Designing a minibinder for a beetle takeout-like protein

The surface covered by this binder had two parts: the exposed edge of a long strand, and a broad hydrophobic face formed by strands, helices and loops. It belonged to a takeout-like protein from the darkling beetles (Tenebrionidae), possibly just one domain of it. All structures and binding effects described here came from computer prediction, not from experiments.

Target sequence: MKRFILFLCFAFCENAKLPPNFQKCNRNQADLKECVLKAAQNGISQLTRAYDKINIPNLEPFEVPEVIVGQGSGTVAVDQNFKNCKFSGFYKMKLEQFEFDFDKKILHILGTFPDITKKCDYELDGKVLLLPIKGTGKSTVVLENLVADVVFPFEEY

Starting binder, 67 residues: MIILKAKKIHLRYDGAKVEVDDEDDDEILELLQEEQQLRQIKKIVTQMAEKLLFIIAGFMGIDFDDD

Computed backbone of the complex, before any changes:
Amino acid sequence: MKRFILFLCFAFCENAKLPPNFQKCNRNQADLKECVLKAAQNGISQLTRAYDKINIPNLEPFEVPEVIVGQGSGTVAVDQNFKNCKFSGFYKMKLEQFEFDFDKKILHILGTFPDITKKCDYELDGKVLLLPIKGTGKSTVVLENLVADVVFPFEEY
Amino acid sequence: MIILKAKKIHLRYDGAKVEVDDEDDDEILELLQEEQQLRQIKKIVTQMAEKLLFIIAGFMGIDFDDD
Repeated sequence: MKRFILFLCFAFCENAKLPPNFQKCNRNQADLKECVLKAAQNGISQLTRAYDKINIPNLEPFEVPEVIVGQGSGTVAVDQNFKNCKFSGFYKMKLEQFEFDFDKKILHILGTFPDITKKCDYELDGKVLLLPIKGTGKSTVVLENLVADVVFPFEEY
Repeated sequence: MIILKAKKIHLRYDGAKVEVDDEDDDEILELLQEEQQLRQIKKIVTQMAEKLLFIIAGFMGIDFDDD
């Protein structure tokens, strides 16, 4: 469970300049909701490289060295090891909502990834319905129209 | 200054398409399409979407440091 705010990272990066083309909004402007949504959309579309000086990793593709899917129960008892996984498509997210509610103190984000693609090498070892299964190869998984509905509670100081 | 706390994330998708590069093994393809595997992939994608959105929300918080 990763519920921690990266507060220390932001504290150390408070003096860092934003990457070029990130828009700013003033809390008191009349069109704040529209400004924030546009700024967030532009920022997401720029996350196609690392920004090492402000500790943003490359998310296109995002690389995961190993993903282990544990043994199932019942008819499937197979260890599944996925290696050299690459996840792509995060930058294509289309935001519907990116809204600060200062009364409820929540940030509500609603958007859709048209597609997220996972490409991995795989290794399988086990049994399906008592039949031995062993193999290696490459797999591709595409999640289509992945909708994200996210709520961040926040505090102001 | 805005500080983000614990978050709630709900994900849903219309469908998943799974392709396996080794052609003639329908049993391996069926295994890789198991709901358990797709659930684990969804978990990783959720964590990455969370990280992406947390970064963006942090930048918007920096932009709100006017008094």

The binder's first loop and two strands paired with the target's backbone from K138 to Y157, while its helix lay against the hydrophobic face. In each round, a script mutated the best design so far, and the result was compared with that design.

The first round changed L to V at position 11, and predicted affinity held steady. In the binder's first strand, leucine had rested on target L146 and A148. The shorter valine met V141 instead, and the pose shifted, with the binder's N-terminus pairing with a different stretch of the target. The starting design stayed.

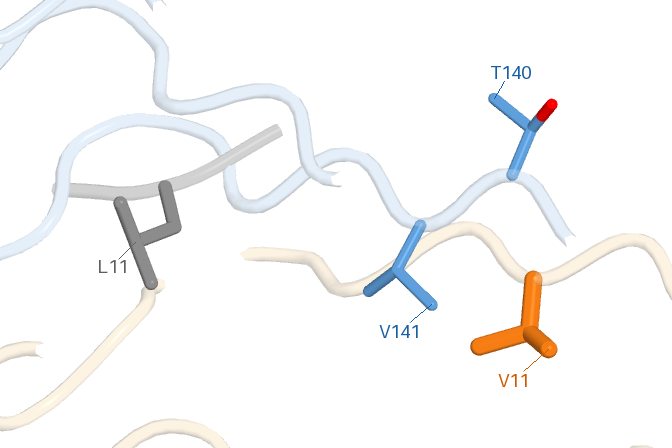
L to V at position 11 near target T140 and V141, with the old side chain gray, the new one orange and target residues blue. Dashes in these pictures mark polar contacts in a single prediction; only those that persist from model to model count as bonds in the text.

Round two, L to M at position 53, also had a neutral predicted effect. This helix position had lacked a stable contact, and flexible methionine reached target L107. But the pose shifted again, trading away the original N-terminal pairing, and the mutation was dropped.

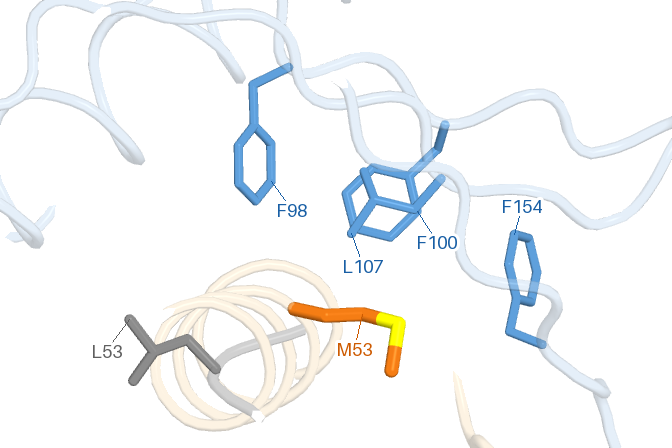
L to M at position 53, with target F98, F100, L107 and F154.

Round three combined G to K at position 15 with I to T at position 56, and predicted affinity rose. In the second strand, lysine kept glycine's backbone hydrogen bond to target E144 and added side-chain packing there, plausibly helped by their opposite charges. In the helix, threonine retained isoleucine's contacts with target A40 and F98 and also met F100. Neither mutation was tested alone, so the credit could not be divided. Both were carried forward.

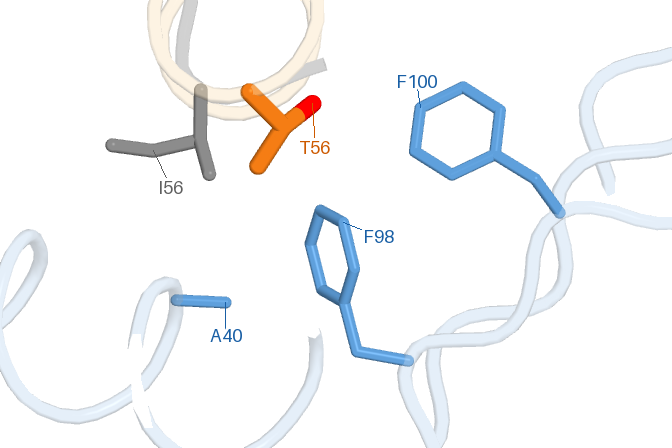
I to T at position 56, with target A40, F98 and F100.

In round four, R to Y at position 12 left predicted binding about the same. Both residues in this first-strand position hydrogen-bonded to target V147 through the backbone, which probably made the side chain secondary. Arginine remained.

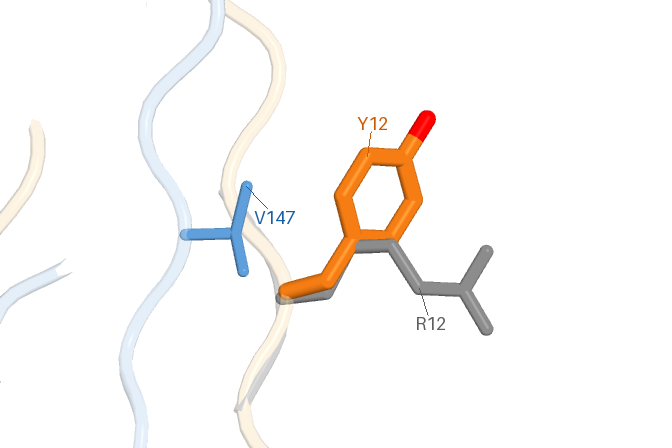
R to Y at position 12, beside target V147.

Round five paired M to I at position 1 with L to I at position 4, with no real predicted effect. In the binder's opening loop, position 1 kept its backbone bond to target Y157, and position 4 still leaned on F152. These hydrophobic swaps preserved what was there, and neither was kept.

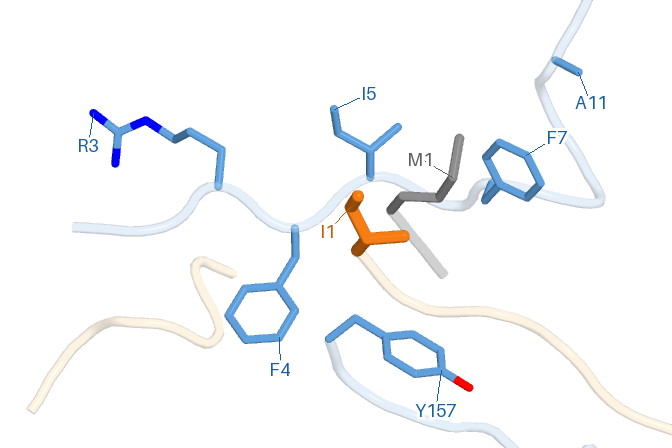
M to I at position 1, with target Y157 and N-terminal residues including F4 and I5.

For round six, M to F at position 48 came with G to R at position 58, and predicted affinity hardly moved. Both lay in the helix. Phenylalanine kept methionine's contacts with target L59, F90 and F113, exchanging I44 and M93 for L47. Arginine hydrogen-bonded to the backbone of target A16, where glycine had no lasting partner. The pair was set aside.

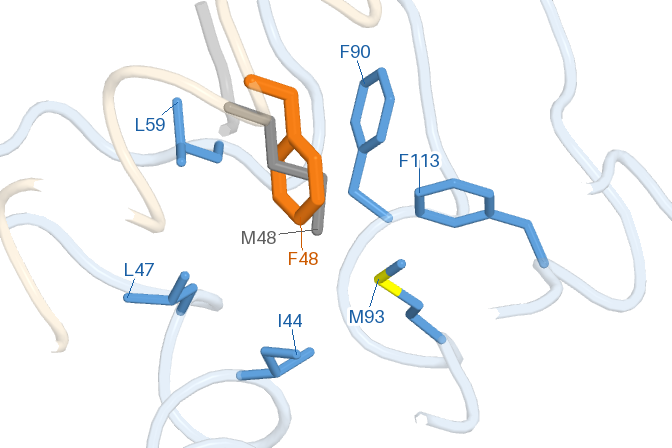
M to F at position 48, among target I44, L47, L59, F90, M93 and F113.

V to W at position 20, in round seven, was predicted to neither improve nor impair binding. From the second strand, valine had touched target Y122 and S139, and the large indole added F82 and L124. Meanwhile binder D25 lost its hold on Y122 and L124, so one set of contacts may simply have replaced another. Valine stayed.

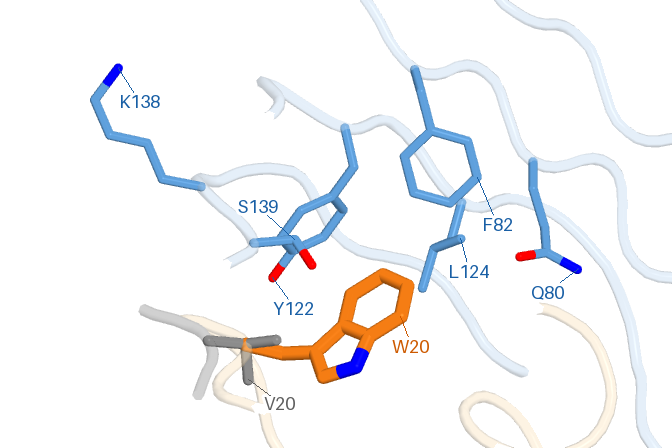
V to W at position 20, with target F82, Y122, L124 and S139.

Round eight tried I to V at position 44, M to L at position 48 and F to A at position 54, and the predicted effect was neutral. Valine matched isoleucine's contacts with target F62, F87 and F90. Leucine kept only F90 and F113 of methionine's partners, and alanine gave up phenylalanine's packing on target F12 and I54, just grazing F10. The helix apparently tolerated this loss of bulk, but the trio was not adopted.

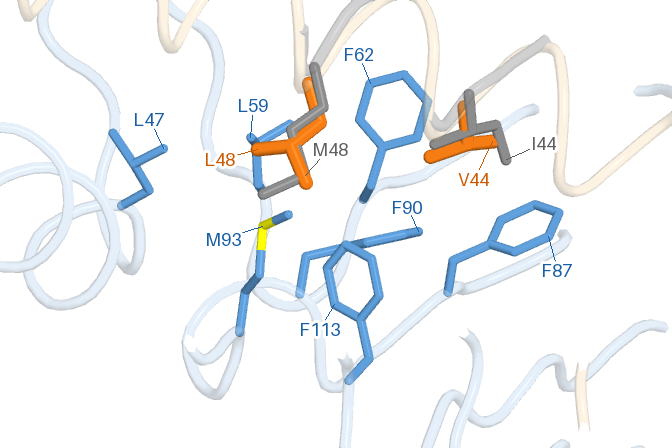
M to L at position 48 and I to V at position 44, with target F62, F87, F90 and F113.

Round nine changed L to H at position 4, and the predicted effect was positive. Leucine had packed on target F152. Histidine lay along P153, F154 and E155, with a backbone hydrogen bond to P153 and a hydrogen bond to E155, while the binder residues before it changed partners. A ring that can both pack and hydrogen-bond seemed to suit this partly polar stretch, offering something isoleucine had not. This became the best design so far.

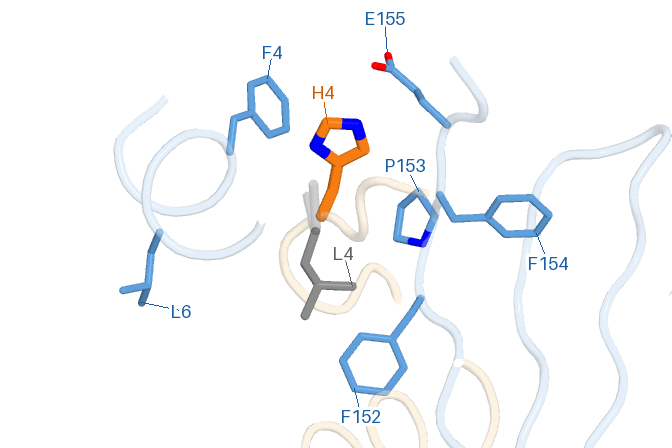
L to H at position 4, along target F152, P153, F154 and E155.

In round ten, Q to V at position 37 produced no appreciable change in predicted affinity. Glutamine in the helix had packed on target V141. Valine did too and added K118, to which binder Q33 and Q40 now hydrogen-bonded. The contacts did not explain the lack of benefit, and glutamine was retained.

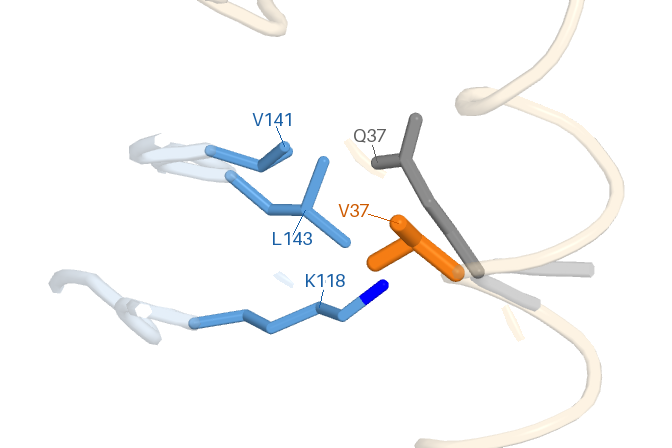
Q to V at position 37, with target K118, V141 and L143.

Round eleven, K to E at position 7, left predicted affinity level. This first-strand residue lost its packing on target V151 but kept the backbone bond to it and the contact with P153. With uncharged partners, the charge reversal probably mattered little. Lysine stayed.

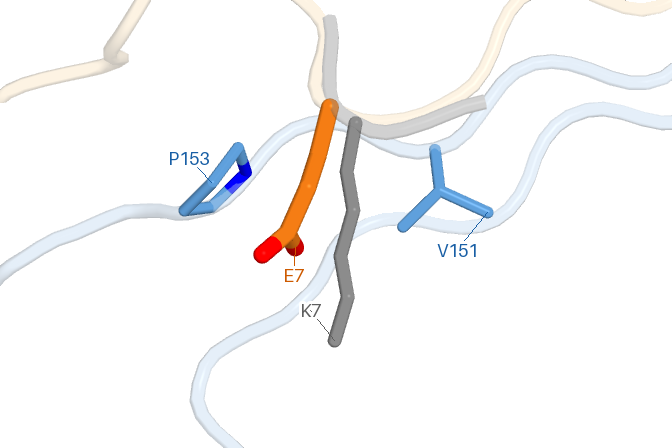
K to E at position 7, beside target V151 and P153.

The predicted effect of E to H at position 50, in round twelve, was negligible. Glutamate had rested against target F152 from the helix, whereas histidine only brushed it, suggesting a dispensable contact. The mutation was discarded.

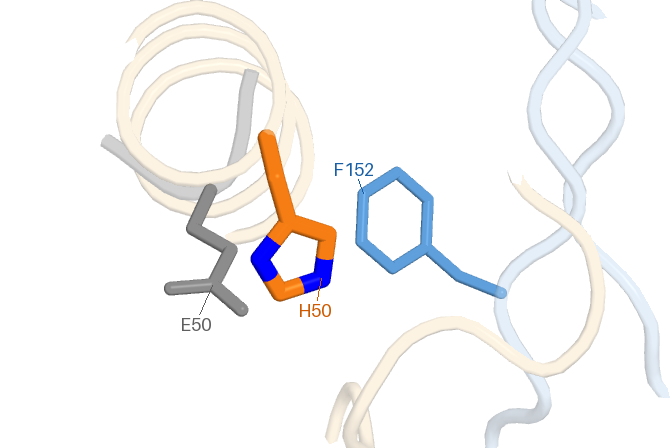
E to H at position 50, near target F152.

Round thirteen changed F to L at position 59, and predicted affinity rose sharply. Late in the helix, phenylalanine had packed on target L18 and F22. Leucine sat between F22 and I56, while binder V45 gained target F87 and F90. The smaller, still hydrophobic side chain may have let the helix settle better, though the contacts alone did not account for so large a gain. Leucine was carried forward.

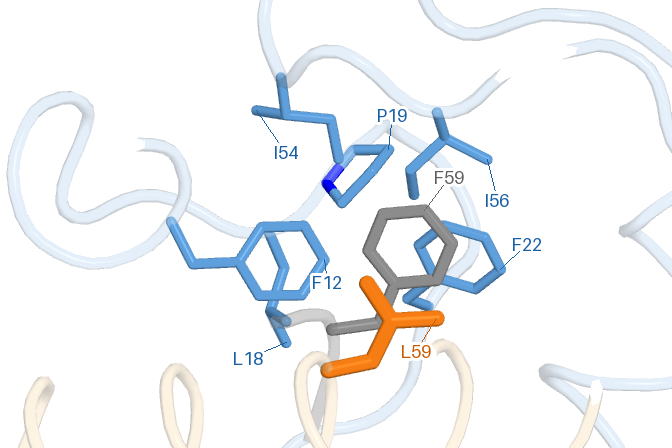
F to L at position 59, with target L18, F22 and I56.

Round fourteen brought K to R at position 15, Q to I at position 33 and L to Y at position 52, which together were predicted to improve binding. Arginine preserved lysine's contacts with target E144. In the helix, isoleucine packed on target Y122 and L124, where glutamine had no consistent contact. Tyrosine kept leucine's partners, target L47, F90 and F113, and extended to L59 and F62. Fuller coverage of hydrophobic surface was a plausible cause, but no mutation was isolated. All three entered the best design so far.

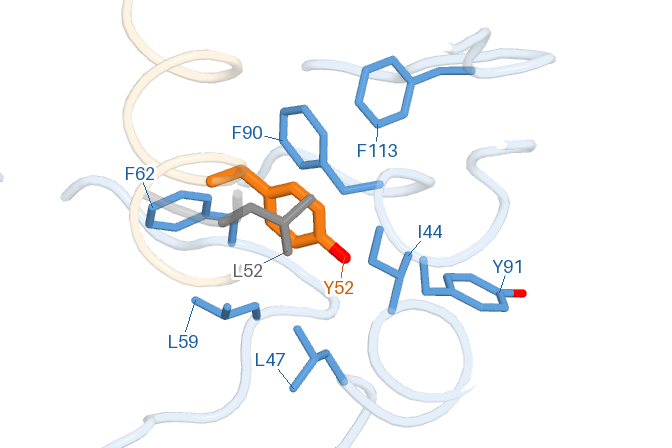
L to Y at position 52, among target L47, L59, F62, F90 and F113.

Round fifteen revisited M to F at position 48, this time alone, and predicted affinity fell steeply. Methionine by now packed on target F62, V64 and F87. Phenylalanine went instead to L59, F90 and F113, and the pose shifted. Binder Y52 already used those same residues, so the rings may have competed. That would fit round six, when phenylalanine was tolerated with leucine at position 52, although other positions differed too. Methionine stayed.

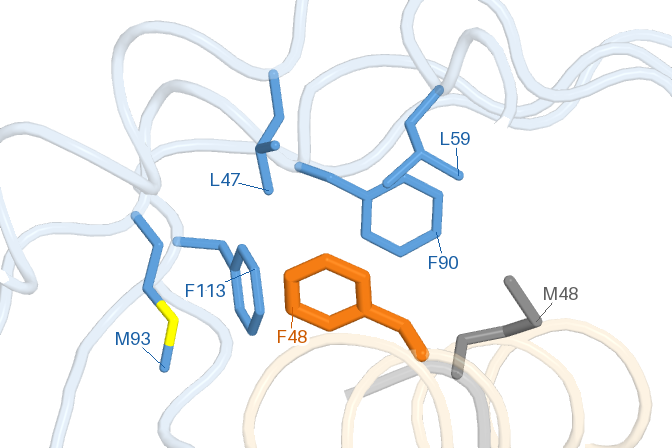
M to F at position 48, with target L47, L59, F90, M93 and F113.

In round sixteen, A to F at position 57 had a strongly negative predicted effect. Alanine in the helix had lightly touched target F98, L107 and F152. Phenylalanine found no stable partner, and binder V45, M48 and L53 each lost packing. The ring was probably too large for the space, and it was rejected.

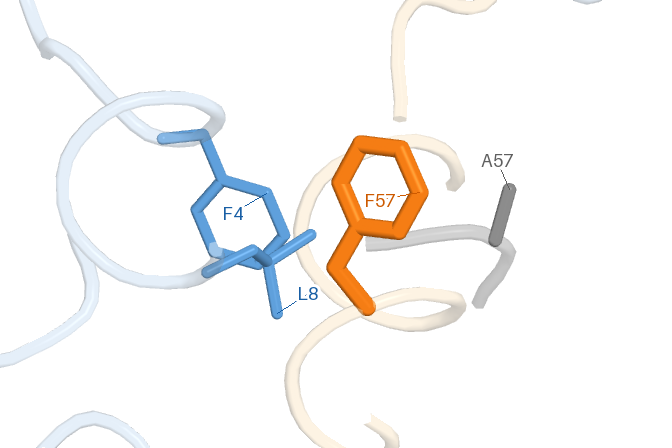
A to F at position 57, with target F4 and L8.

The overall best was the design from round fourteen, carrying H4, R15, I33, Y52, T56 and L59. Its interface was confidently modelled, and its predicted affinity was far above that of the start.

Final binder: MIIHKAKKIHLRYDRAKVEVDDEDDDEILELLIEEQQLRQIKKIVTQMAEKYLFITAGLMGIDFDDD

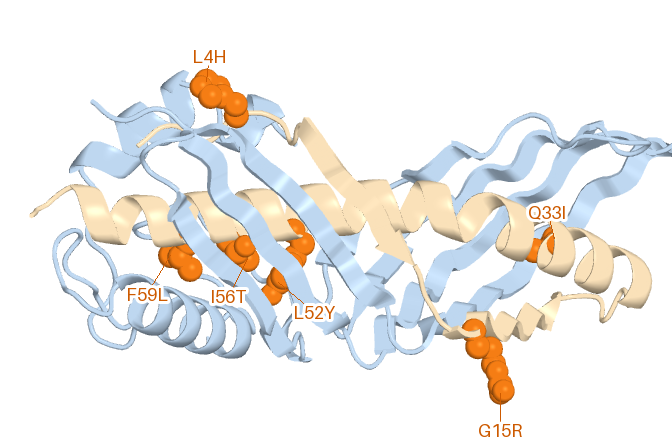
The final complex, with the target pale blue, the binder pale orange and side chains that differ from the start as orange spheres.

For this target, the predictions favored a binder whose residues 2 to 23 paired with the backbone between target T136 and E155. Along that edge, they favored histidine at position 4 near target E155, and the improved designs had a positive side chain at 15 beside E144. Positions 7 and 12, bonded through the backbone, tolerated very different side chains.

On the helix, the predictions favored hydrophobic side chains sized to their sites: flexible methionine at 48 against target F62, V64 and F87, small alanine at 57, and leucine at 59 by target F22. Isoleucine at 33, tyrosine at 52 and threonine at 56 belonged to favored combinations, with their individual worth unknown. The things to avoid were a bulky ring at 57, phenylalanine at 59, and phenylalanine at 48 alongside tyrosine at 52. Extra contacts alone often left predicted binding unchanged.